Biochemist: How does a binder grip a site where greasy side chains lie among polar groups, beside a helical surface offering little more than alanine, glycine and proline? Our target is an EthD domain-containing protein from leotiomyceta, and the binder is a 73-residue minibinder.

The target sequence is: MTFIAVAFETRQPSLSIADFTDYYDNVHVPIIKAATGSAFPQSHTRYYLKRKSSDPTHPDHALPLAFLGDAQDFDYDAIVFLTFASEAHFNEFQAKYGDPEVAAKIGASADKFILQTKLRVVGVQSPHTTTA

The starting binder is: SENSPEMKKAKEVAKKFSEEMTKILKERGVKGIDWYKTYLKFYKFLKKKDPNLDPDKAFETIKPIIMKAMFSF

The predicted pose of the binder on its target:
């Protein structure tokens, strides 16, 4: 049975949303993929929060497109789904972080773009889906 | 050497590290990592660049590296 982890990622305050997205897609994920090899998840899917039109007086402070709730309720920048073939696959992925070079490389990369103090990660059930 | 006073201290610290990491991560459903061996592997790796690295200081350096990296998806 698939095993799914969901991460809520907040960008480093010094980064624009565009820079955060570019680094995640083109630098960080490739580093993880290279470092973990065959243990890499079946998919690593990033959903970046949509933003409202920029405030002309604060162009770097574009608010999330929140249909319901206050903007501060959505103070992360990405919702990330990692799908593993099994819990054993997830355990293999986590075990790669017991290698000092892997941990150092991934940790150094994370320091450049995510705000660690706000990072949240939770396990979810396999998806329950109703289709049209 | 494996029997030096320095390595003997490192093994004592590795036991403490293993107890702490096992408690933190096993309760969160993360298991299957030998934290004793992991500490010693990290300590030796860091010592290549800092030959006088104290094992207690290494503990303070290694723990945040691992914790940051493990969930930096």
């Amino acid at each position: 049975m698939t095993f799914i982890a969901v991460a809520f990622e907040t960008r480093q305050p010094s980064l624009s949303i565009a820079d955060f997205t570019d680094y995640y897609d083109n630098v960080h994920v490739p580093i993880i993929k290279a470092a973990t090899g065959s243990a890499f998840p079946q998919s690593h899917t990033r959903y970046y929060l949509k933003r409202k039109s920029s405030d002309p007086t604060h162009p770097d402070h574009a608010l999330p497109l929140a249909f319901l709730g206050d903007a501060q309720d959505f103070d992360y920048d990405a919702i990330v789904f990692l799908t593993f073939a099994s819990e054993a696959h997830f355990n293999e992925f986590q075990a790669k972080y017991g290698d000092p070079e892997v941990a150092a490389k991934i940790g150094a990369s994370a320091d450049k773009f995510i705000l660690q103090t706000k990072l949240r990660v939770v396990g979810v059930q396999s998806p329950h889906t109703t289709t049209a | 050497s494996e029997n030096s006073p320095e390595m003997k201290k490192a093994k004592e610290v590795a036991k403490k590290f293993s107890e702490e990491m096992t408690k933190i991560l096993k309760e969160r459903g993360v298991k299957g990592i030998d934290w004793y061996k992991t500490y010693l592997k990290f300590y030796k790796f860091l010592k290549k660049k800092d030959p006088n690295l104290d094992p207690d200081k290494a503990f303070e350096t290694i723990k945040p590296i691992i914790m940051k990296a493990m969930f930096s998806f």

Structural biologist: The binder lays its second and third helices against that surface and extends its C-terminal loop into a largely hydrophobic pocket. All the structures and binding effects here are computed, not measured. Each step is compared with the baseline, meaning the best design so far.

Biochemist: Take M70V, F71L and F73I together. The binder's M70 rests on target Q94 and Y97, F71 on V121, and F73 on L82, F93 and V121, with backbone hydrogen bonds to Y24 and H44. What happens?

Structural biologist: This is expected to be a much weaker binder, so the starting design stays. No reliable bound arrangement emerges. Smaller side chains may underfill the site, but the blame cannot be divided among them.

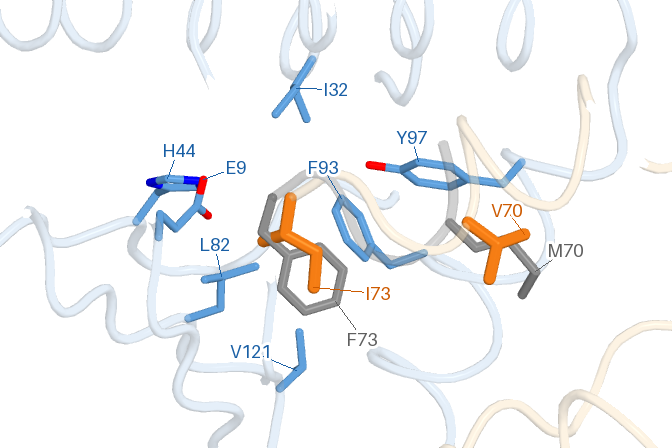
F73I and M70V near target L82, F93, Y97 and V121, with old side chains gray, new ones orange and target residues blue. In every panel, a dashed line is a polar contact in that particular model; the description keeps to bonds found in a majority of the models.

Biochemist: What about M70P alone, replacing that helix 3 methionine against target Q94 and Y97?

Structural biologist: Predicted binding is far weaker, and the binder cannot be placed with confidence. Proline lacks both an amide hydrogen and methionine's reach, so it may distort the helix end while giving up packing.

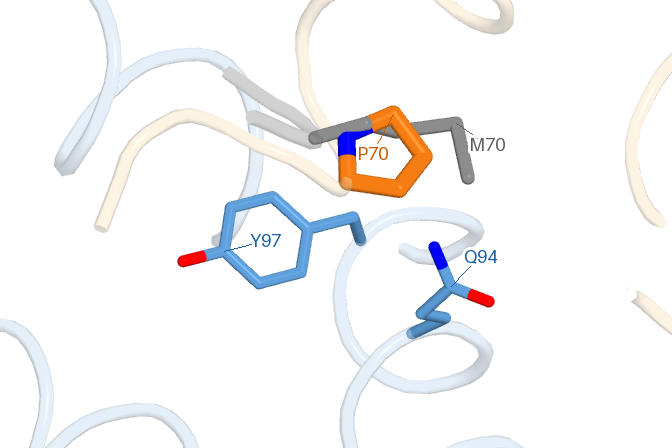
M70P beside target Q94 and Y97.

Biochemist: In helix 2, the binder's K41 lies against target P100. How does K41R fare?

Structural biologist: It should bind about equally well, and it is not kept. Arginine still meets P100 and adds a hydrogen bond to the target's G98 backbone, which perhaps only repays the cost of displacing water.

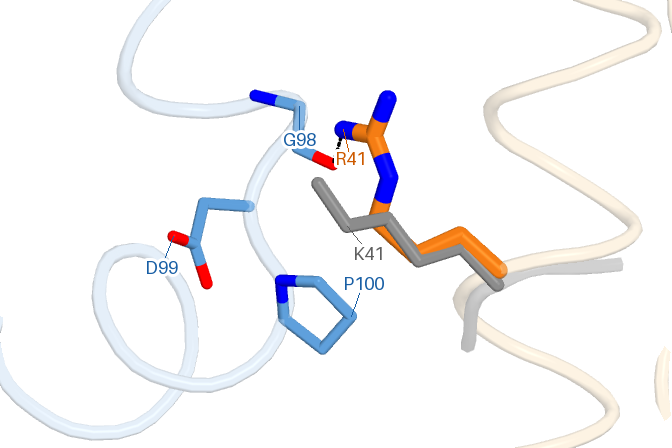
K41R with target G98, D99 and P100.

Biochemist: In the terminal loop, F71S replaces the ring that touches target V121. What follows?

Structural biologist: A weaker binder is expected. Serine meets target Q116 and L119 instead. Binder A69 and F73 gain contacts with I106 and Y97 respectively, but M70 loses its packing on Q94, and F73 its hydrogen bond to Y24. The ring may help position the whole tail.

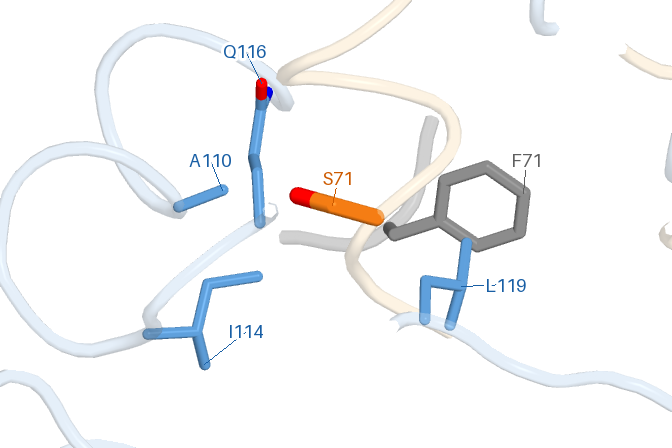
F71S near target A110, I114, Q116 and L119, with the old binder overlaid on the new pose.

Biochemist: And F71I, which puts a branched hydrocarbon in place of that ring on V121?

Structural biologist: That too is predicted to bind more weakly. Isoleucine also shifts to target Q116 and L119, although binder I65 gains packing on A104 and S72 a backbone hydrogen bond to Y97. Hydrophobicity alone seems insufficient here.

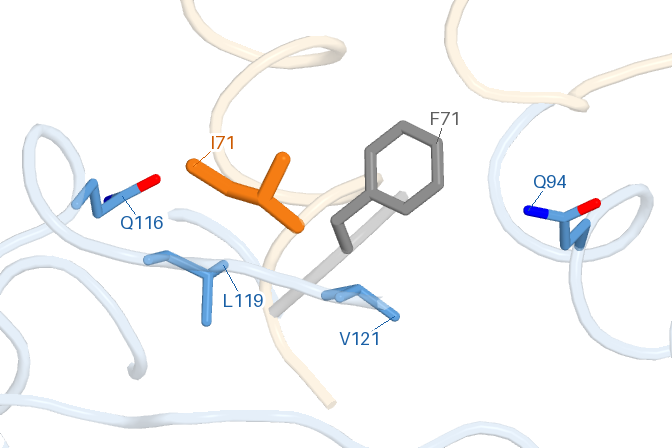
F71I among target Q94, Q116, L119 and V121.

Biochemist: The binder's F42, in helix 2, covers target P100 and A103. What does F42H do?

Structural biologist: It is expected to give a stronger binder, which becomes the baseline. Histidine keeps the P100 contact and hydrogen-bonds to the G98 backbone. In the tail, S72 gains a backbone hydrogen bond to target Y97 and F73 gains packing on F90 and Y97, while binder A69 leaves Y97. The likely advantage is a ring that can both cover proline and satisfy a carbonyl.

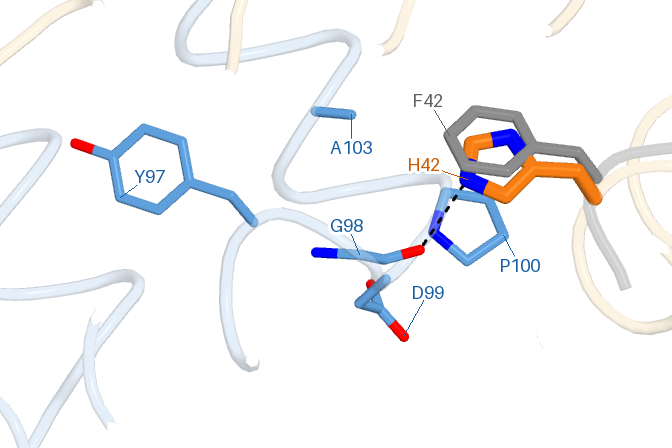
F42H beside target G98, P100 and A103.

Biochemist: With H42 in place, suppose F71M offers target V121 a flexible thioether instead of the ring.

Structural biologist: The prediction is a much weaker binder. Methionine still reaches V121, but binder M70 loses a backbone hydrogen bond to target Q94. Touching V121 is apparently not enough, and the ring's flat, rigid shape may matter.

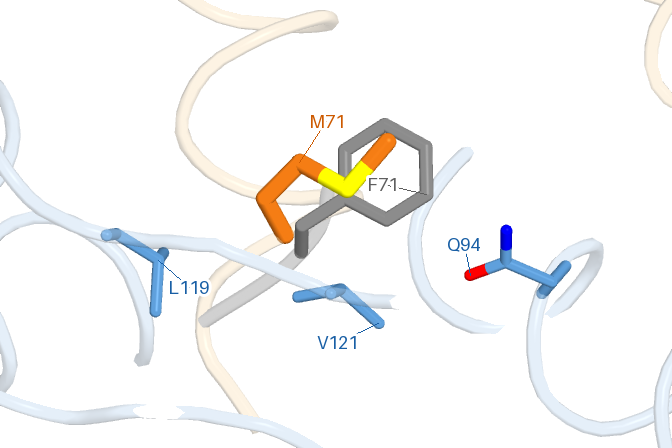
F71M with target Q94, L119 and V121.

Biochemist: How about F71L by itself, at the same V121 contact?

Structural biologist: Again, expected binding is far weaker. Leucine only grazes target Q94, Y97, L119 and V121, and the same M70 hydrogen bond disappears. It probably cannot fill the space as phenylalanine does.

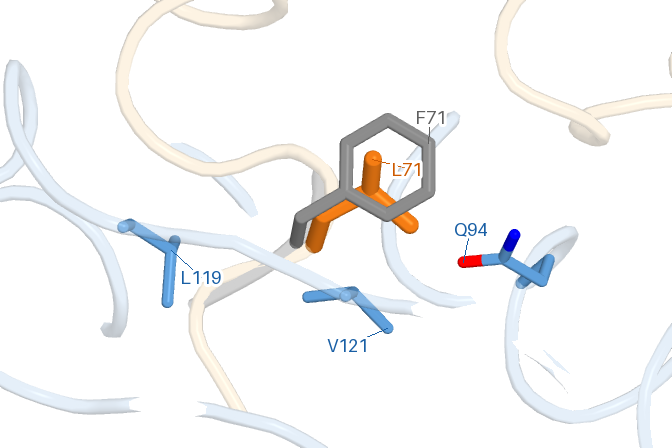
F71L near target Q94, L119 and V121.

Biochemist: Next door, the binder's S72 hydrogen-bonds to target Y97 through its backbone and Q116 through its hydroxyl. What comes of S72A?

Structural biologist: Predicted binding is essentially unchanged, and serine stays. Alanine retains the backbone bond and gives up the one to Q116, suggesting that the hydroxyl contributes little overall.

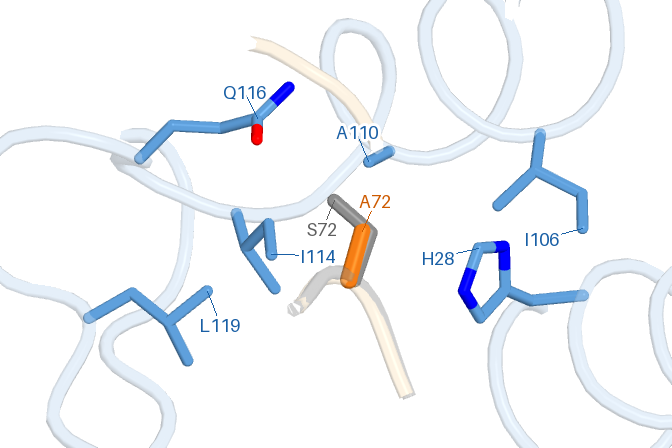
S72A amid target H28, I106, Q116 and L119.

Biochemist: The binder's F73 now sits among target L82, F90, F93, Y97 and V121, its backbone bonded to H44. What is the effect of F73V?

Structural biologist: That design is expected to be a far weaker binder. Valine makes backbone hydrogen bonds to Y24 and H44 but packs against only L82 and F93, and binder M70 loses its bond to Q94. Backbone bonding seems unable to compensate for a partly emptied pocket.

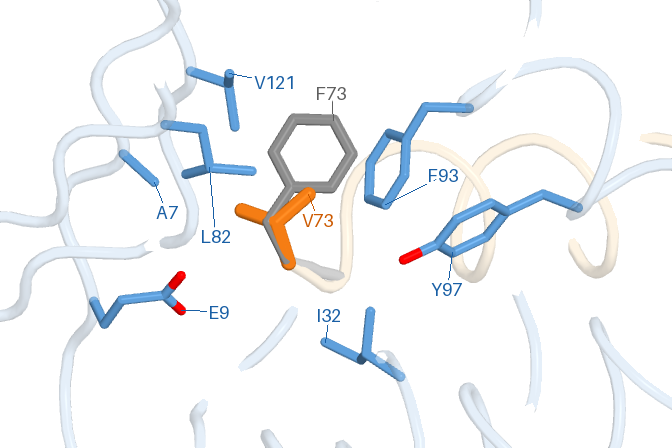
F73V surrounded by target L82, F93, Y97 and V121.

Biochemist: This step combines K31F, F45Y and F71D. Beforehand, binder K31 forms a salt bridge with target E87, F45 lies on P100 and E101, and F71 meets V121. What is the result?

Structural biologist: Much weaker binding is predicted, with no dependable pose to inspect. Removing a salt bridge and bringing a carboxylate to a hydrophobic contact are both plausible costs, but no substitution is isolated.

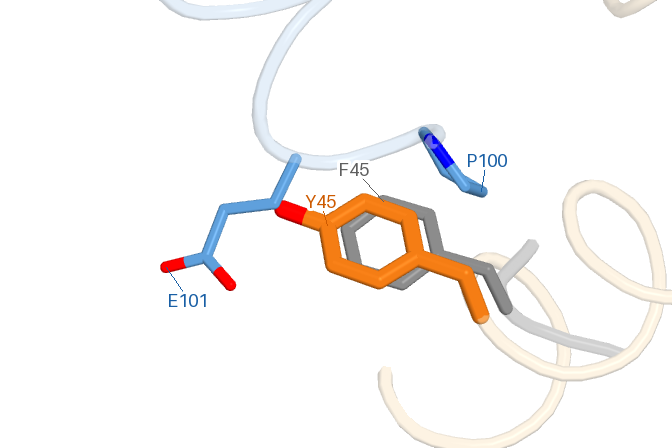
F45Y beside target P100 and E101.

Biochemist: The binder's loop residue I33 leans on target Q94 and A95. What about I33H?

Structural biologist: It should make a much weaker binder. Histidine merely brushes Q94, A95 and G98, and the salt bridge from binder K31 to target E87 is lost. A polar ring may seat poorly here and unsettle the loop.

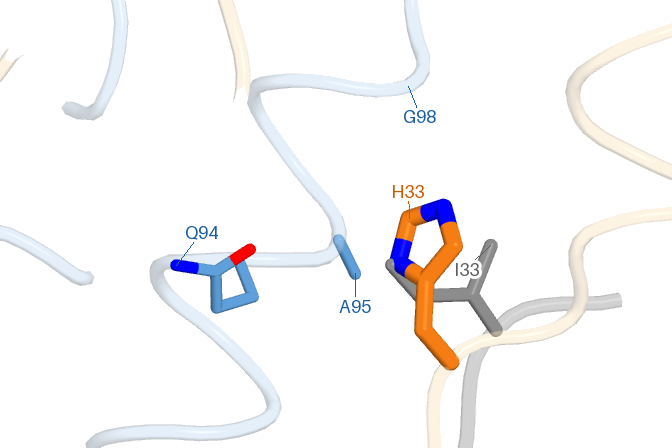
I33H near target Q94, A95 and G98.

Biochemist: In helix 3, the binder's A69 touches target A103. Where does A69V lead?

Structural biologist: To a design expected to be a stronger binder, so V69 joins H42 in the baseline. Valine keeps A103 and also reaches target I106, although binder K68 loses some packing on D111. The added methyl groups probably fill spare hydrophobic space.

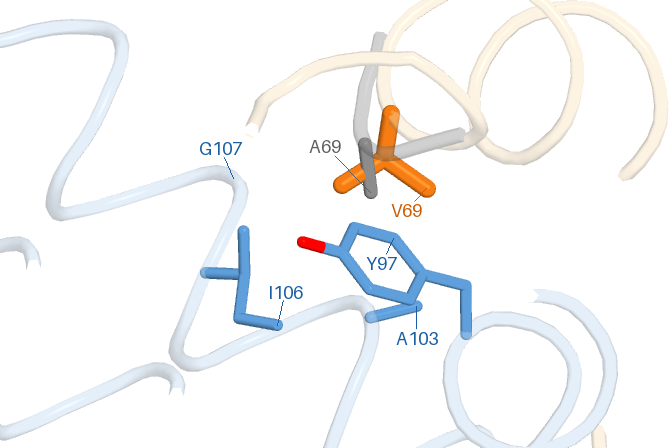
A69V with target Y97, A103, I106 and G107.

Biochemist: That neighboring K68 still forms a salt bridge with target D111 and rests on Q116. What if it undergoes K68F?

Structural biologist: The computed result is a far weaker binder. Phenylalanine lies against Q116 and T117 but cannot pair with the aspartate. Binder V69 also shifts from target I106 to G107, while F73 picks up Q94. Losing the charge pair and disturbing the valine are the likely costs.

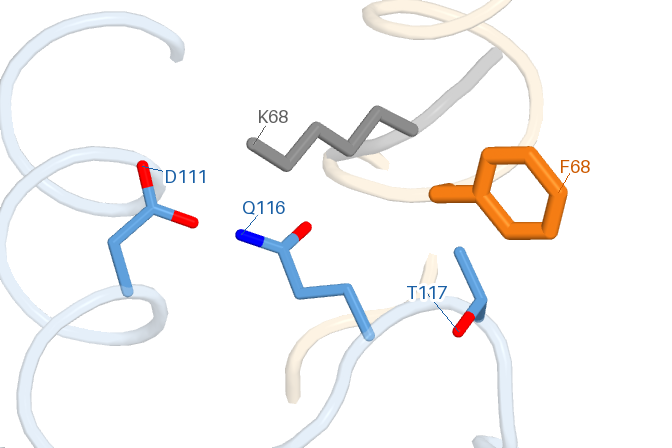
K68F beside target D111, Q116 and T117.

Biochemist: Consider G29N, I33T and F73Y together. Binder G29 hardly reaches target N91, I33 contacts A95, and F73 occupies its pocket. How do they do?

Structural biologist: The combination is expected to be a weaker binder. N29 hydrogen-bonds to target E87, while T33 only skims Q94 and A95. Y73 keeps most pocket contacts, loses F90, and adds hydrogen bonds to Q94 and, through its backbone, Y24. Binder M70 loses its packing on Q94. Lost packing may outweigh the new polar bonds, though the individual effects cannot be separated.

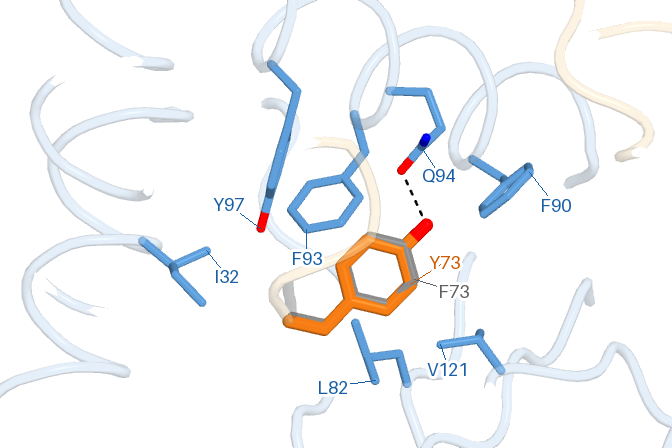
F73Y among target L82, F93, Q94, Y97 and V121.

Biochemist: What of T38V, F45L and P64K? In helix 2, binder T38 sits on target G98 and F45 on P100 and E101, while P64, in helix 3, has no consistent target contact.

Structural biologist: A stronger binder is expected, and all three enter the baseline. V38 stays on G98, L45 keeps only P100, and K64 still has no steady partner. Binder F73 gains packing on target Q94, while M70 loses its backbone bond there, so that bond is probably not essential. The contacts do not clearly explain the gain. A less polar surface over G98 or removing proline from a helix might help, but no single substitution can take credit.

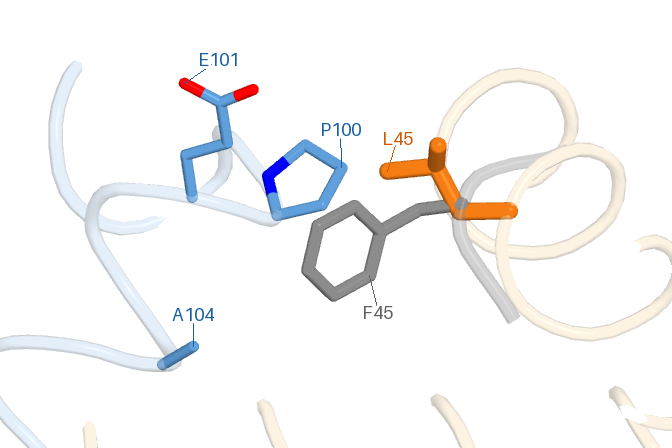
F45L near target P100, E101 and A104.

Biochemist: The binder's I65, in helix 3, makes only glancing contact with target A103. What does I65T change?

Structural biologist: Expected binding is much the same, so isoleucine remains. Threonine is just as marginal against A103, which suggests that this position carries little of the interface.

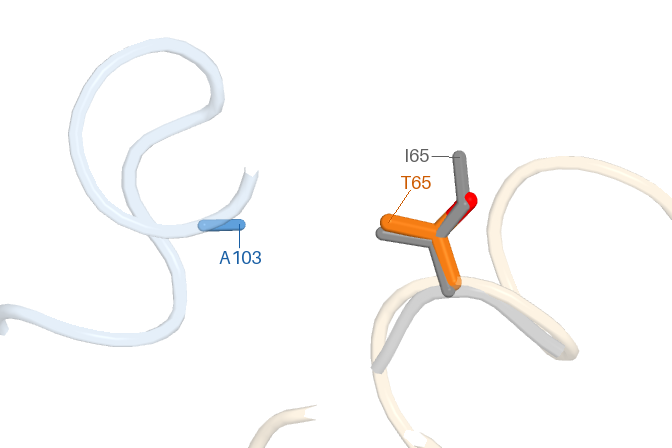
I65T beside target A103.

Biochemist: And G29K, V30F and K41R? In this baseline, binder G29 grazes target F90, V30 rests on Q94, and K41 touches P100 and forms a salt bridge with D99.

Structural biologist: Together they are predicted to make a much weaker binder and are set aside. K29 scarcely meets N91, and F30 lies against F90 and Q94. R41 keeps P100 without the D99 salt bridge, and binder K31 loses its bridge to E87. Since K41R alone is neutral on an earlier baseline, the loop substitutions are plausible suspects, but that remains uncertain.

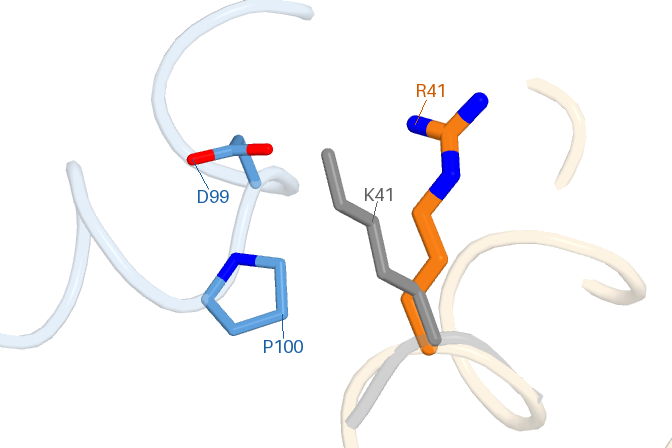
K41R next to target D99 and P100.

Biochemist: Which design comes out best overall?

Structural biologist: The one carrying T38V, F42H, F45L, P64K and A69V. It is expected to be a far stronger binder than the starting design, and its interface is predicted with confidence.

Its sequence is: SENSPEMKKAKEVAKKFSEEMTKILKERGVKGIDWYKVYLKHYKLLKKKDPNLDPDKAFETIKKIIMKVMFSF

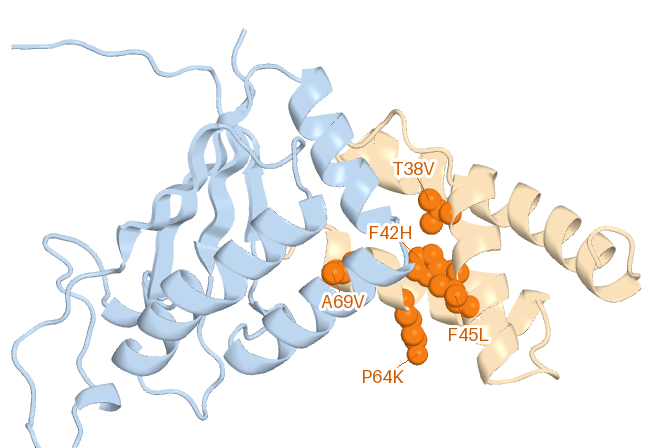
The whole final complex, with the target pale blue, the binder pale orange and side chains that differ from the start as orange spheres.

Biochemist: So what does this target want from a binder?

Structural biologist: The predictions favor an aromatic tail, with F71 against target V121 and F73 filling the pocket of L82, F93, Y97 and V121 while its backbone bonds to Y24 and H44. In helix 3, they favor valine at 69 reaching target A103 and I106, methionine at 70 over Q94 and Y97, and a positive charge at 68 facing D111.

In helix 2, they prefer histidine at 42, a ring that covers target P100 and donates a hydrogen bond to G98. Binder V38, L45 and K64 are supported only as a group. In the preceding loop, the best design keeps an aliphatic I33 on target Q94 and A95, and K31 paired with E87.

Binder positions 41, 65 and 72 tolerate the single substitutions tried. The predictions argue against replacing either tail ring with a nonaromatic side chain, even a hydrophobic one, and against proline at 70, histidine at 33 or phenylalanine at 68. An added hydrogen bond does not by itself promise stronger predicted binding, especially when packing is lost along the way.